# Nanobody substitutions at an acidic helix and neighboring loops of a C40 family peptidase

The site on this Flavobacterium C40 family peptidase poses a mixed chemical problem. A helical stretch sets carboxylates beside aliphatic side chains, while the adjoining loops expose both nonpolar surface and polar backbone. A binder has to cover this surface while compensating for the water it strips from the polar groups. All structures and outcomes here are computed rather than measured, so every effect on binding is a prediction.

Target sequence: MKKIFFIFISLLFINLLQAQNSVNNFDIADLYDGEVETLLNKSYKDSLQKAKKANKKDVFAFFKKNKKELKKIEFDNLIEDIDLFLVNNKIIDSAKSYLGTPYRYGGMSMNGIDCSALILNAFQKNNYELPRTSFAQSKLGKKIKKNKADIGDLIFFKTTRRNIVSHVGIVVENRNGSIMFIHASSSRGVTISSLDSETYFKKRFAKIKRIIG

Starting nanobody (VHH): QVQLQESGGGLVQAGGSLRLSCAASGRTFSIKATGWYRQAPGKEREFVATISRIGNTNYADSVKGRFTISRDNAKNTVYLQMNSLKPEDTAVYYCAASRKFPFYPPDFSYYKIDYWGQGTQVTVSS

In silico complex, binder last:
């Protein structure tokens, strides 16, 4: 029953969007205020999820095929979200190329790297310049609530008694509040850790920052 | 692959207003931030304002409260509304754009500007 209802609403919405292109000054949202808004939000989320599973060429081809089914403003927003997701994936891939690299204070290479150098190098490979220290990196961007963390966000910790940011990683996954991040660990080198399953990092969590956007 | 065309400059009395436009053509979806710079005679080019593709803005202290940057994605155009103009606002105003998403707040000092317009003259008489 609900699947058939949603299919019917989706087909009605697609037809109404096509008619909107033919009828100037007609706002389709005025006809179906709450229902159209809900359907548009669902279609946007579904499209974003499908795009996250595709490479950039497939993403553009998908949305060219479906462009007539979305409002221009929602289409532009969706494309920007997809582009930002792809940029964050490139940064994460650059960081992952260091997996297994030993930790070295002040290190900046595959022979040894520290926490903020990993972040700097991953961003720099993608033509973003960051400050060298985790403290300075922590001053950039917008503060993000833990449950809103997304891939590419920087996660910061206070790992010394000085009560200042002293460690940093990049969020690579947030599955239902389970945050995974890549970082250069002093004891394990460059690795992926879980915020929730590692008491050491859970107790020392400081903040999450979204830097790009 | 992106061209920027400024318009809306001209002569205006002090206290007056102008609206500059920066129309982008070509691969405009690649533009992630747009901003305005200005250069007065004998001075270095200076930052005025930026807007990111998602709507975050940043302003030079000298123009805060008087200038407003905005964008119209449908027209691929960024606007600079300049109110309460002063003679020291006299300059050539350049549109600038980047293919990279800016940092919060948008700040071109952290990445390179990819495209420049030819500029439009703004002259504020006393």

Numbering is sequential along each chain and follows no antibody scheme. The starting nanobody is the first lead, and each mutant is built on the current lead and compared with it.

## 1. p.Lys32Tyr and p.Lys100Thr

The variant with p.Lys32Tyr and p.Lys100Thr is predicted to bind the target worse. In the current lead, Lys32 of CDR1 forms a salt bridge with target Asp83, and Lys100 of CDR3 rests against target Asn127 and Tyr128. The mutant cannot be placed reliably, so its contacts are unknown. Losing the charge beside Asp83 is a plausible cost, but the substitutions are not separated. Neither is kept.

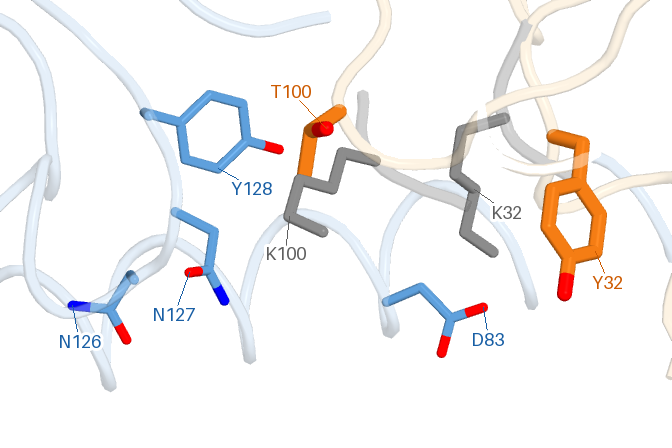
Binder p.Lys32Tyr and p.Lys100Thr laid onto the earlier pose, with old side chains gray, new ones orange, and target Asp83, Asn126, Asn127 and Tyr128 blue. Throughout, dashed lines are the polar contacts of just the one model drawn; the description keeps to bonds found in a majority of the models.

## 2. p.Phe29Ser

Introducing p.Phe29Ser leaves predicted affinity essentially unchanged. Phe29 of CDR1 only grazes target Asp83, and serine makes no persistent contact. The ring appears to contribute little in this pose, and the starting nanobody remains the lead.

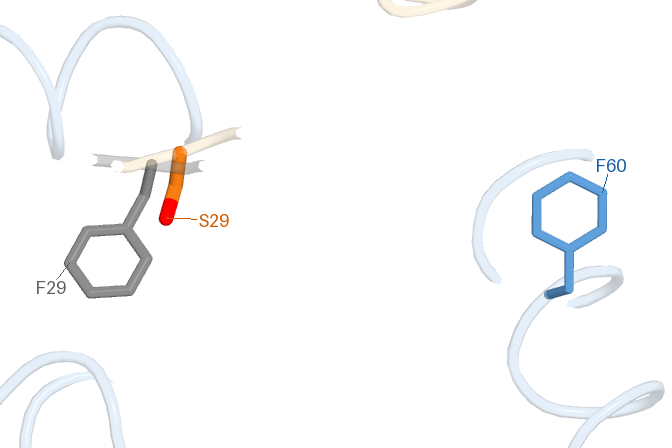
Binder p.Phe29Ser, shown with target Phe60.

## 3. p.Tyr104Asp and p.Tyr110Glu

The computed effect of p.Tyr104Asp with p.Tyr110Glu is strongly detrimental. In CDR3, Tyr104 lies across target Gly141, Lys142, Arg210, Ile211 and Gly213 and shares a backbone hydrogen bond with Ile211. Binder Tyr110 touches target Leu140. No dependable pose emerges for the mutant. Exchanging rings for carboxylates probably sacrifices packing and makes burial costly, though either position could be responsible. The lead stands.

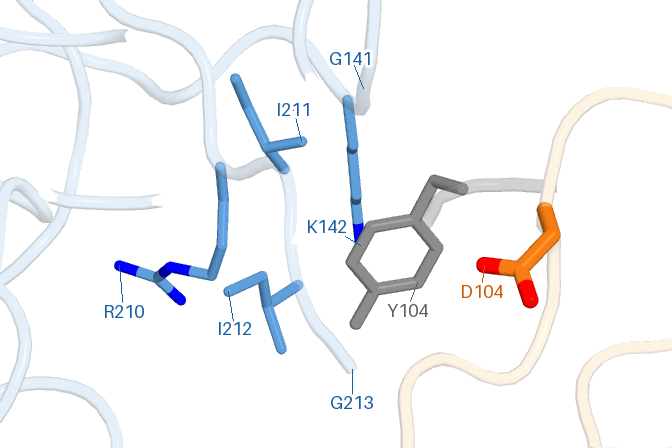
Binder p.Tyr104Asp laid onto the earlier pose, with target Gly141, Lys142 and Arg210 through Gly213.

## 4. p.Phe103Tyr and p.Tyr104Pro

For p.Phe103Tyr with p.Tyr104Pro, the prediction is unfavorable. Phe103 of CDR3 sits among target Tyr128, Glu129, Leu130, Ile211 and Ile212 in the lead, but the mutant's placement is uncertain. Tyrosine adds a hydroxyl in largely nonpolar surroundings, while proline restricts the loop and lacks an amide hydrogen, which might disturb backbone pairing with Ile211. Both are set aside.

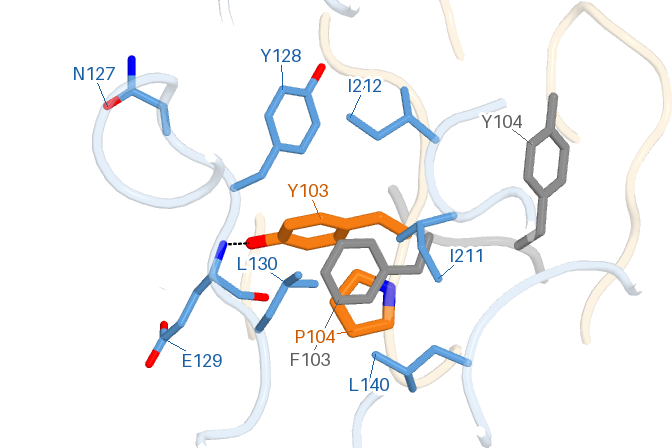
Binder p.Phe103Tyr and p.Tyr104Pro, with target Asn127 through Leu130, Leu140, Ile211 and Ile212.

## 5. p.Ile54Arg and p.Lys100Gln

The variant with p.Ile54Arg and p.Lys100Gln is predicted to bind far better. In CDR2, Ile54 touches target Gly213, whereas arginine lies against target Glu80 and forms salt bridges with Glu80 and Asp81. Binder Gln100 preserves the packing against target Asn127 and Tyr128 and adds a hydrogen bond to the Asn127 backbone. Binder Phe101 loses contact with target Ile212.

Charge pairing on the helix and an amide partner for the loop backbone are both plausible gains, and their shares are unresolved. This mutant becomes the current lead.

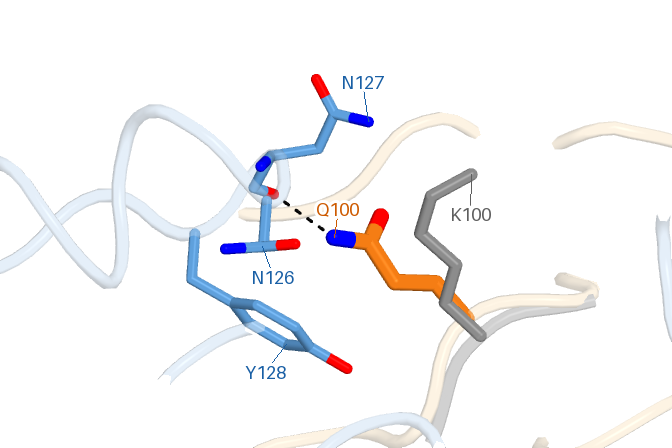
Binder p.Lys100Gln, with the old binder laid onto the new pose beside target Asn126, Asn127 and Tyr128.

## 6. p.Arg54Asn and p.Phe101Ile

Introducing p.Arg54Asn and p.Phe101Ile lowers predicted affinity. Binder Asn54 offers a hydrogen bond to target Glu80 in place of arginine's salt bridges. In CDR3, Ile101 retains phenylalanine's contacts with target Asp83, Leu84 and Val87 and its backbone hydrogen bond to Tyr128, but trades Glu80 and Gly213 for Ile212.

Elsewhere, binder Arg53 gains a salt bridge to target Asp76, binder Asn73 gains a backbone hydrogen bond to target Lys72, and binder Tyr104 leaves target Arg210. Weaker charge pairing or loss of the broad ring may outweigh these gains. The lead is retained.

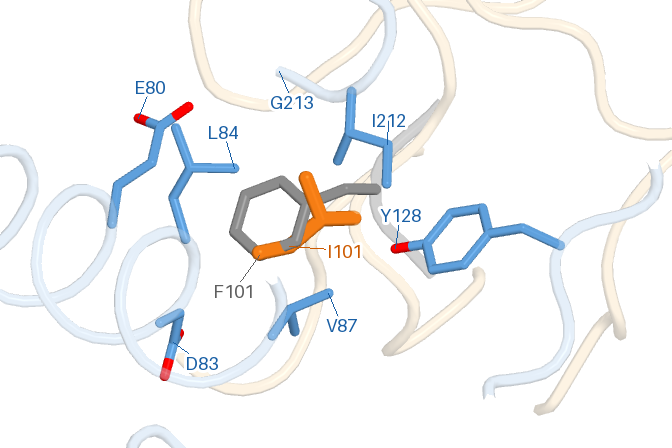
Binder p.Phe101Ile, with target Glu80, Asp83, Leu84, Val87, Tyr128, Ile212 and Gly213.

## 7. p.Arg54Gly and p.Phe103Tyr

The modeled effect of p.Arg54Gly with p.Phe103Tyr is roughly neutral. Binder Gly54 gives up the salt bridges and has no lasting contact. Binder Tyr103 keeps target Tyr128 and Ile211, loses Leu130 and Ile212, and hydrogen-bonds to the Glu129 backbone. The pose also shifts. The new bond or placement may offset the losses, so Arg54 seems dispensable in this setting. The lead does not change.

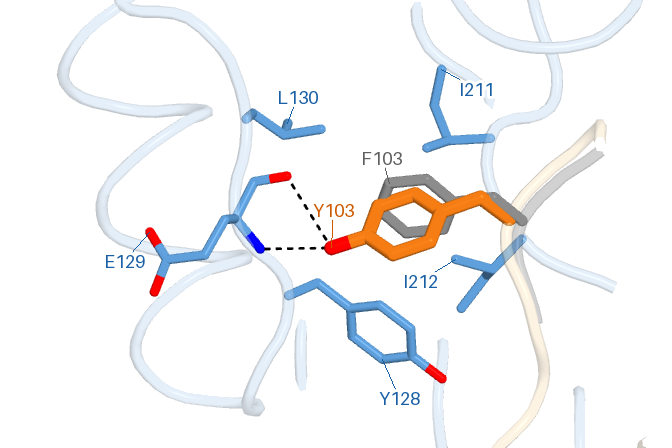
Binder p.Phe103Tyr, with target Tyr128, Glu129, Leu130, Ile211 and Ile212.

## 8. p.Phe103Val and p.Tyr104Leu

For p.Phe103Val with p.Tyr104Leu, no appreciable effect is predicted. Binder Val103 keeps target Tyr128 and Ile211 and exchanges Leu130 and Ile212 for Leu140. Binder Leu104 covers less than tyrosine, touching target Gly141, Ile212 and Gly213, but its backbone pairs with Gly141 as well as Ile211.

The salt bridge to target Glu80 passes from binder Arg54 to Lys32, Arg54 reaches target Gly213, and binder Tyr110 gains a backbone hydrogen bond with target Glu129. These adjustments may compensate for the smaller side chains. Neither substitution is carried forward.

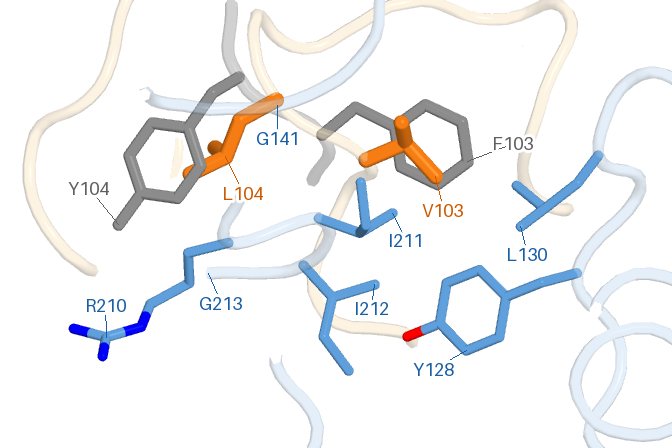
Binder p.Phe103Val and p.Tyr104Leu, with target Tyr128, Leu130, Gly141 and Arg210 through Gly213.

## 9. p.Lys32Val

The p.Lys32Val variant is predicted to bind far worse. Binder Lys32 both lies against target Asp83 and pairs with its charge, while the short, neutral valine makes no stable contact. Because this substitution comes alone, the loss belongs to position 32, and it suggests that a positive group reaching Asp83 is a major anchor. Lysine stays.

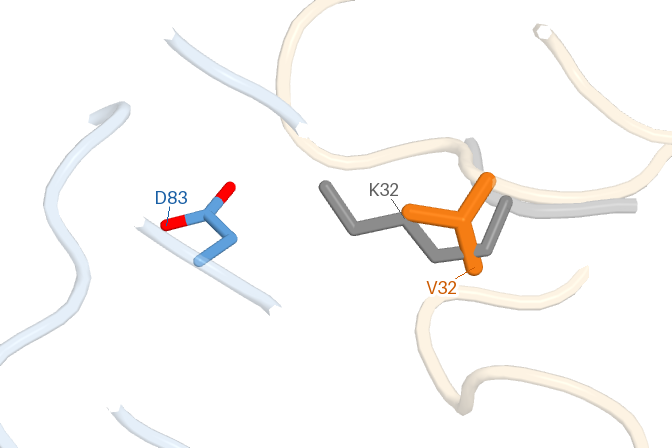
Binder p.Lys32Val, shown with target Asp83.

## 10. p.Lys32Arg and p.Tyr104Asn

Introducing p.Lys32Arg and p.Tyr104Asn decreases computed affinity. Binder Arg32 preserves the salt bridge to target Asp83 without lysine's packing. Binder Asn104 hydrogen-bonds with the target backbone at Gly141, Arg210, Ile211 and Ile212, but its packing shrinks to Gly141 and Lys142. Binder Arg53 gains a salt bridge to target Asp83, and binder Phe101 loses target Gly213. The added polar contacts apparently do not repay the packing lost at one or both sites. The lead holds.

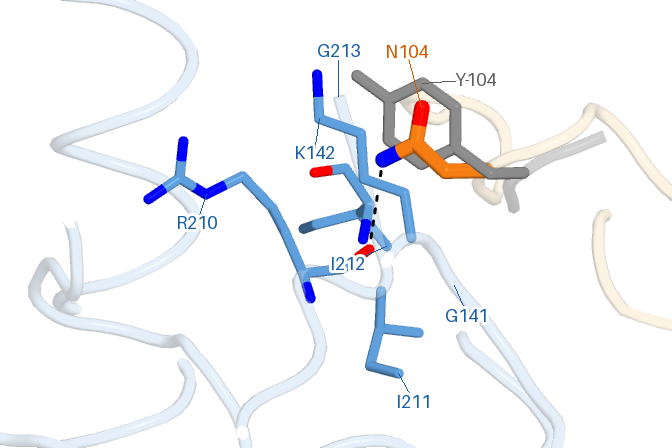
Binder p.Tyr104Asn, with target Gly141, Lys142 and Arg210 through Gly213.

## 11. p.Phe101Asp

The predicted effect of p.Phe101Asp is severely detrimental. Binder Phe101 covers target Leu84 and Val87 and also touches Glu80, Asp83 and Gly213. The mutant has no well-defined bound arrangement. Aspartate probably leaves the nonpolar patch poorly covered while bringing negative charge toward the helix's carboxylates. Phenylalanine stays.

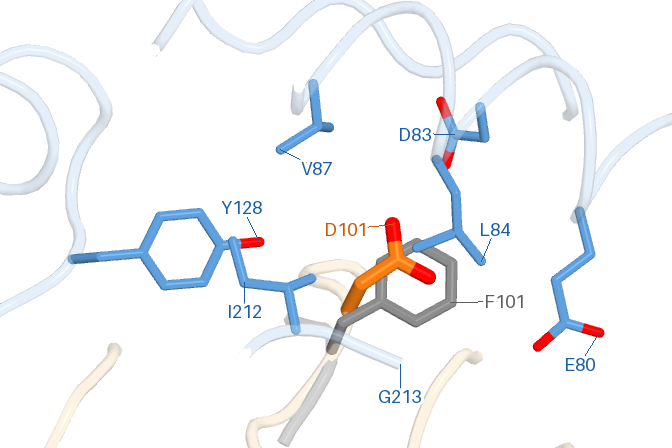
Binder p.Phe101Asp, with target Glu80, Asp83, Leu84, Val87, Tyr128, Ile212 and Gly213.

## 12. p.Phe29Leu and p.Tyr111Arg

For p.Phe29Leu with p.Tyr111Arg, the prediction is favorable. In the current lead, binder Phe29 lies against target Tyr32 and Asp33, while leucine instead meets target Phe75 and Asp76. In CDR3, Tyr111 touches target Tyr128, and its arginine replacement finds no consistent partner. Leucine may fit its new patch better, or the added charge may suit the acidic site from a distance. Both substitutions enter the current lead.

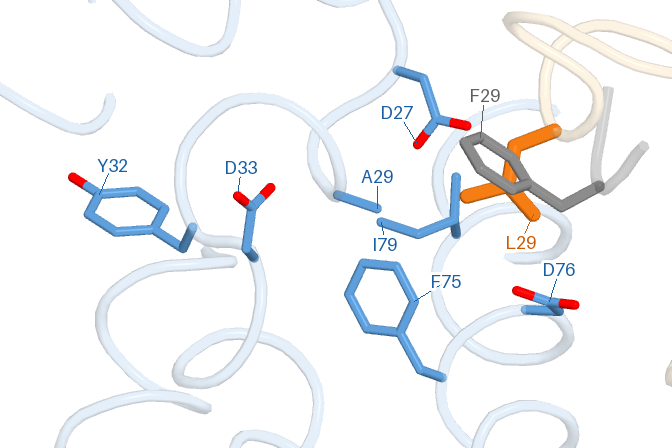
Binder p.Phe29Leu, with target residues including Tyr32, Asp33, Phe75, Asp76 and Ile79.

## 13. p.Phe103Val

The p.Phe103Val variant is expected to bind worse. Binder Val103 still touches target Tyr128 and Ile211 but loses the ring's contacts with Leu130 and Ile212, so reduced nonpolar burial is a likely cause. The same substitution is part of a neutral pair in mutant 8, where Leu104 or the different background may allow compensation. The lead keeps Phe103.

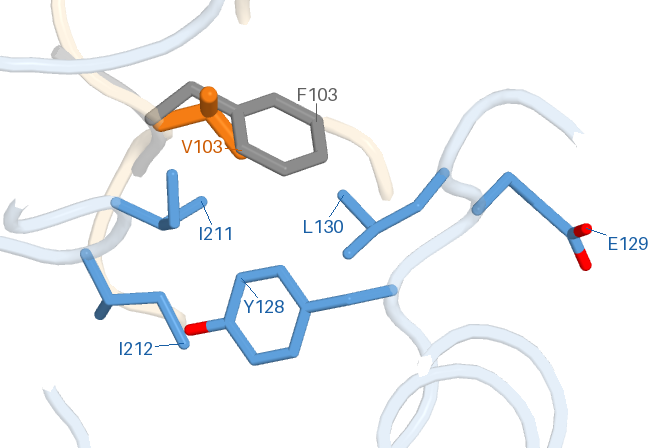
Binder p.Phe103Val, with target Tyr128, Glu129, Leu130, Ile211 and Ile212.

## 14. p.Leu29Ser and p.Phe103Val

Introducing p.Leu29Ser and p.Phe103Val reduces modeled affinity. Binder Ser29 leaves target Phe75 and Asp76 and only brushes Ile79 and Asp83. Binder Val103 again loses target Leu130 and Ile212. Since valine is unfavorable alone in this background, any extra cost of serine is unclear. Neither is adopted.

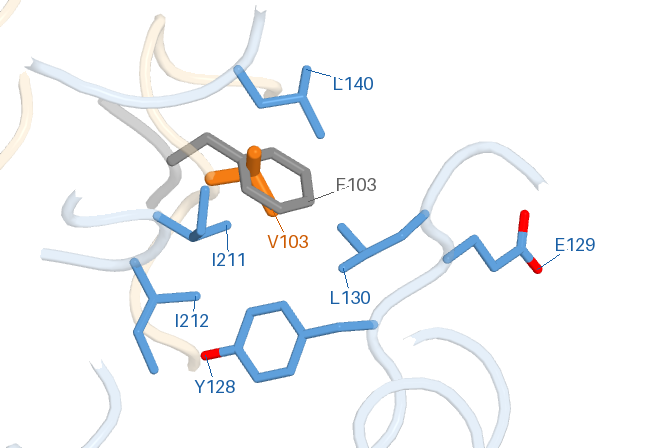
Binder p.Phe103Val, with target Tyr128 through Leu130, Leu140, Ile211 and Ile212.

## 15. p.Tyr110Glu

The computed effect of p.Tyr110Glu on binding is favorable. In this background, neither tyrosine nor glutamate at this CDR3 position engages the target consistently, so the contacts do not explain the gain. The result points toward p.Tyr104Asp as the liability in mutant 3, although the backgrounds differ. Glu110 joins the current lead.

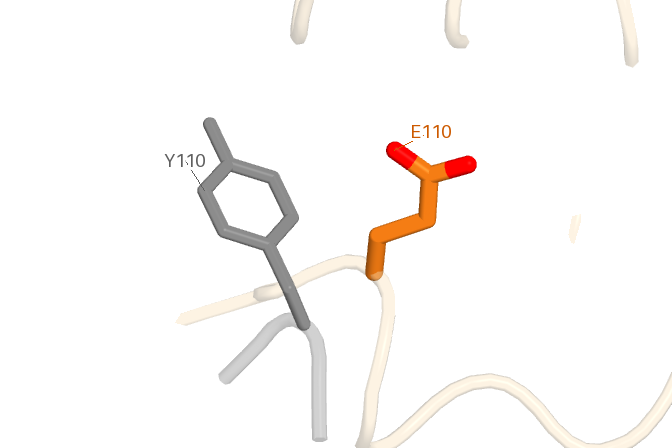
Binder p.Tyr110Glu, with no target residue near enough to draw.

## 16. p.Arg27His and p.Tyr104Glu

For p.Arg27His with p.Tyr104Glu, the prediction is strongly unfavorable. Arg27 of CDR1 forms a salt bridge with target Asp30, whereas histidine has no settled contact. Binder Glu104 still touches target Gly141 and Ile211 and pairs with the Ile211 backbone. It loses the Gly141 hydrogen bond and the packing against Lys142, Arg210, Ile212 and Gly213, and binder Phe101 also loses target Gly213. As in mutant 3, an acid at position 104 is suspect but not isolated. The lead is unchanged.

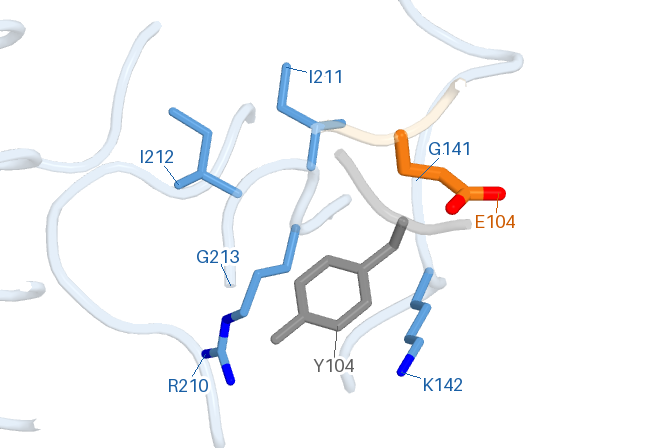
Binder p.Tyr104Glu, with target Gly141, Lys142 and Arg210 through Gly213.

## 17. p.Arg27Lys

The p.Arg27Lys variant is predicted to bind about equally well. Binder Lys27 does not maintain the salt bridge to target Asp30, and binder Arg54 loses its packing against target Glu80. The Asp30 bridge therefore seems to contribute little, perhaps because water competes well for these charges. The lead retains Arg27.

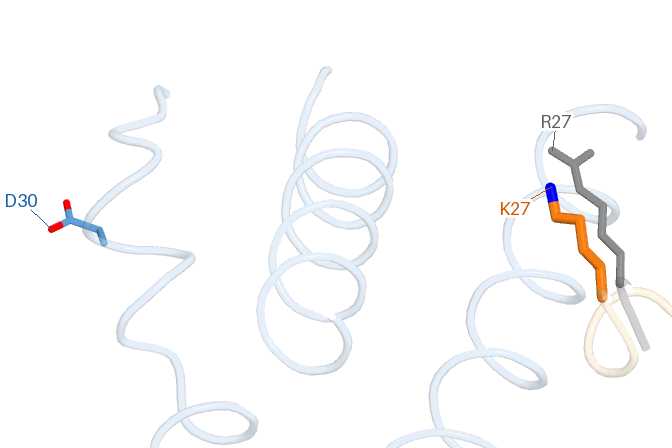
Binder p.Arg27Lys, shown with target Asp30.

## The resulting design and the target's preferences

The best design overall is mutant 15, which carries p.Phe29Leu, p.Ile54Arg, p.Lys100Gln, p.Tyr110Glu and p.Tyr111Arg. It is predicted to bind far better than the starting nanobody, and its interface is modeled with confidence. In this complex, binder Arg54 also hydrogen-bonds to the backbone of target Asn77, and binder Arg111 forms a salt bridge with target Glu129 that is not seen in mutant 12.

Final sequence: QVQLQESGGGLVQAGGSLRLSCAASGRTLSIKATGWYRQAPGKEREFVATISRRGNTNYADSVKGRFTISRDNAKNTVYLQMNSLKPEDTAVYYCAASRQFPFYPPDFSERKIDYWGQGTQVTVSS

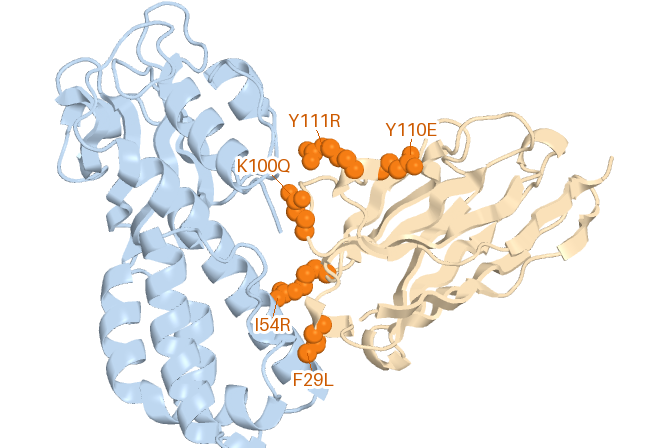
The whole final complex, with the target pale blue, the binder pale orange and the side chains that differ from the start as orange spheres.

Along the target's acidic helix, the predictions favor long, positive side chains. Binder Lys32 opposite target Asp83 has the clearest support. Binder Arg53 and Arg54 extend the pairing to target Glu80 and, for Arg54, Asp81. The gain with Arg54 is shared with Gln100, whose neutral amide suits the backbone of target Asn127.

In CDR3, the predictions favor large hydrophobic side chains: Phe101 over target Leu84 and Val87, Phe103 against target Leu130 and Ile212, and Tyr104 along the target's C-terminal residues with its backbone free to hydrogen-bond. Tyrosine at 103, or valine at 103 with leucine at 104, is tolerated in particular combinations. At the margins, the models prefer Leu29 together with Arg111, and Glu110 for no evident structural reason, while position 27 accepts lysine or arginine.

The predictions argue against losing the positive charge at binder position 32, shrinking Phe103 alone, and placing a carboxylate at 101. Acids, asparagine and proline at 104 also appear best avoided, though each is seen only alongside another substitution.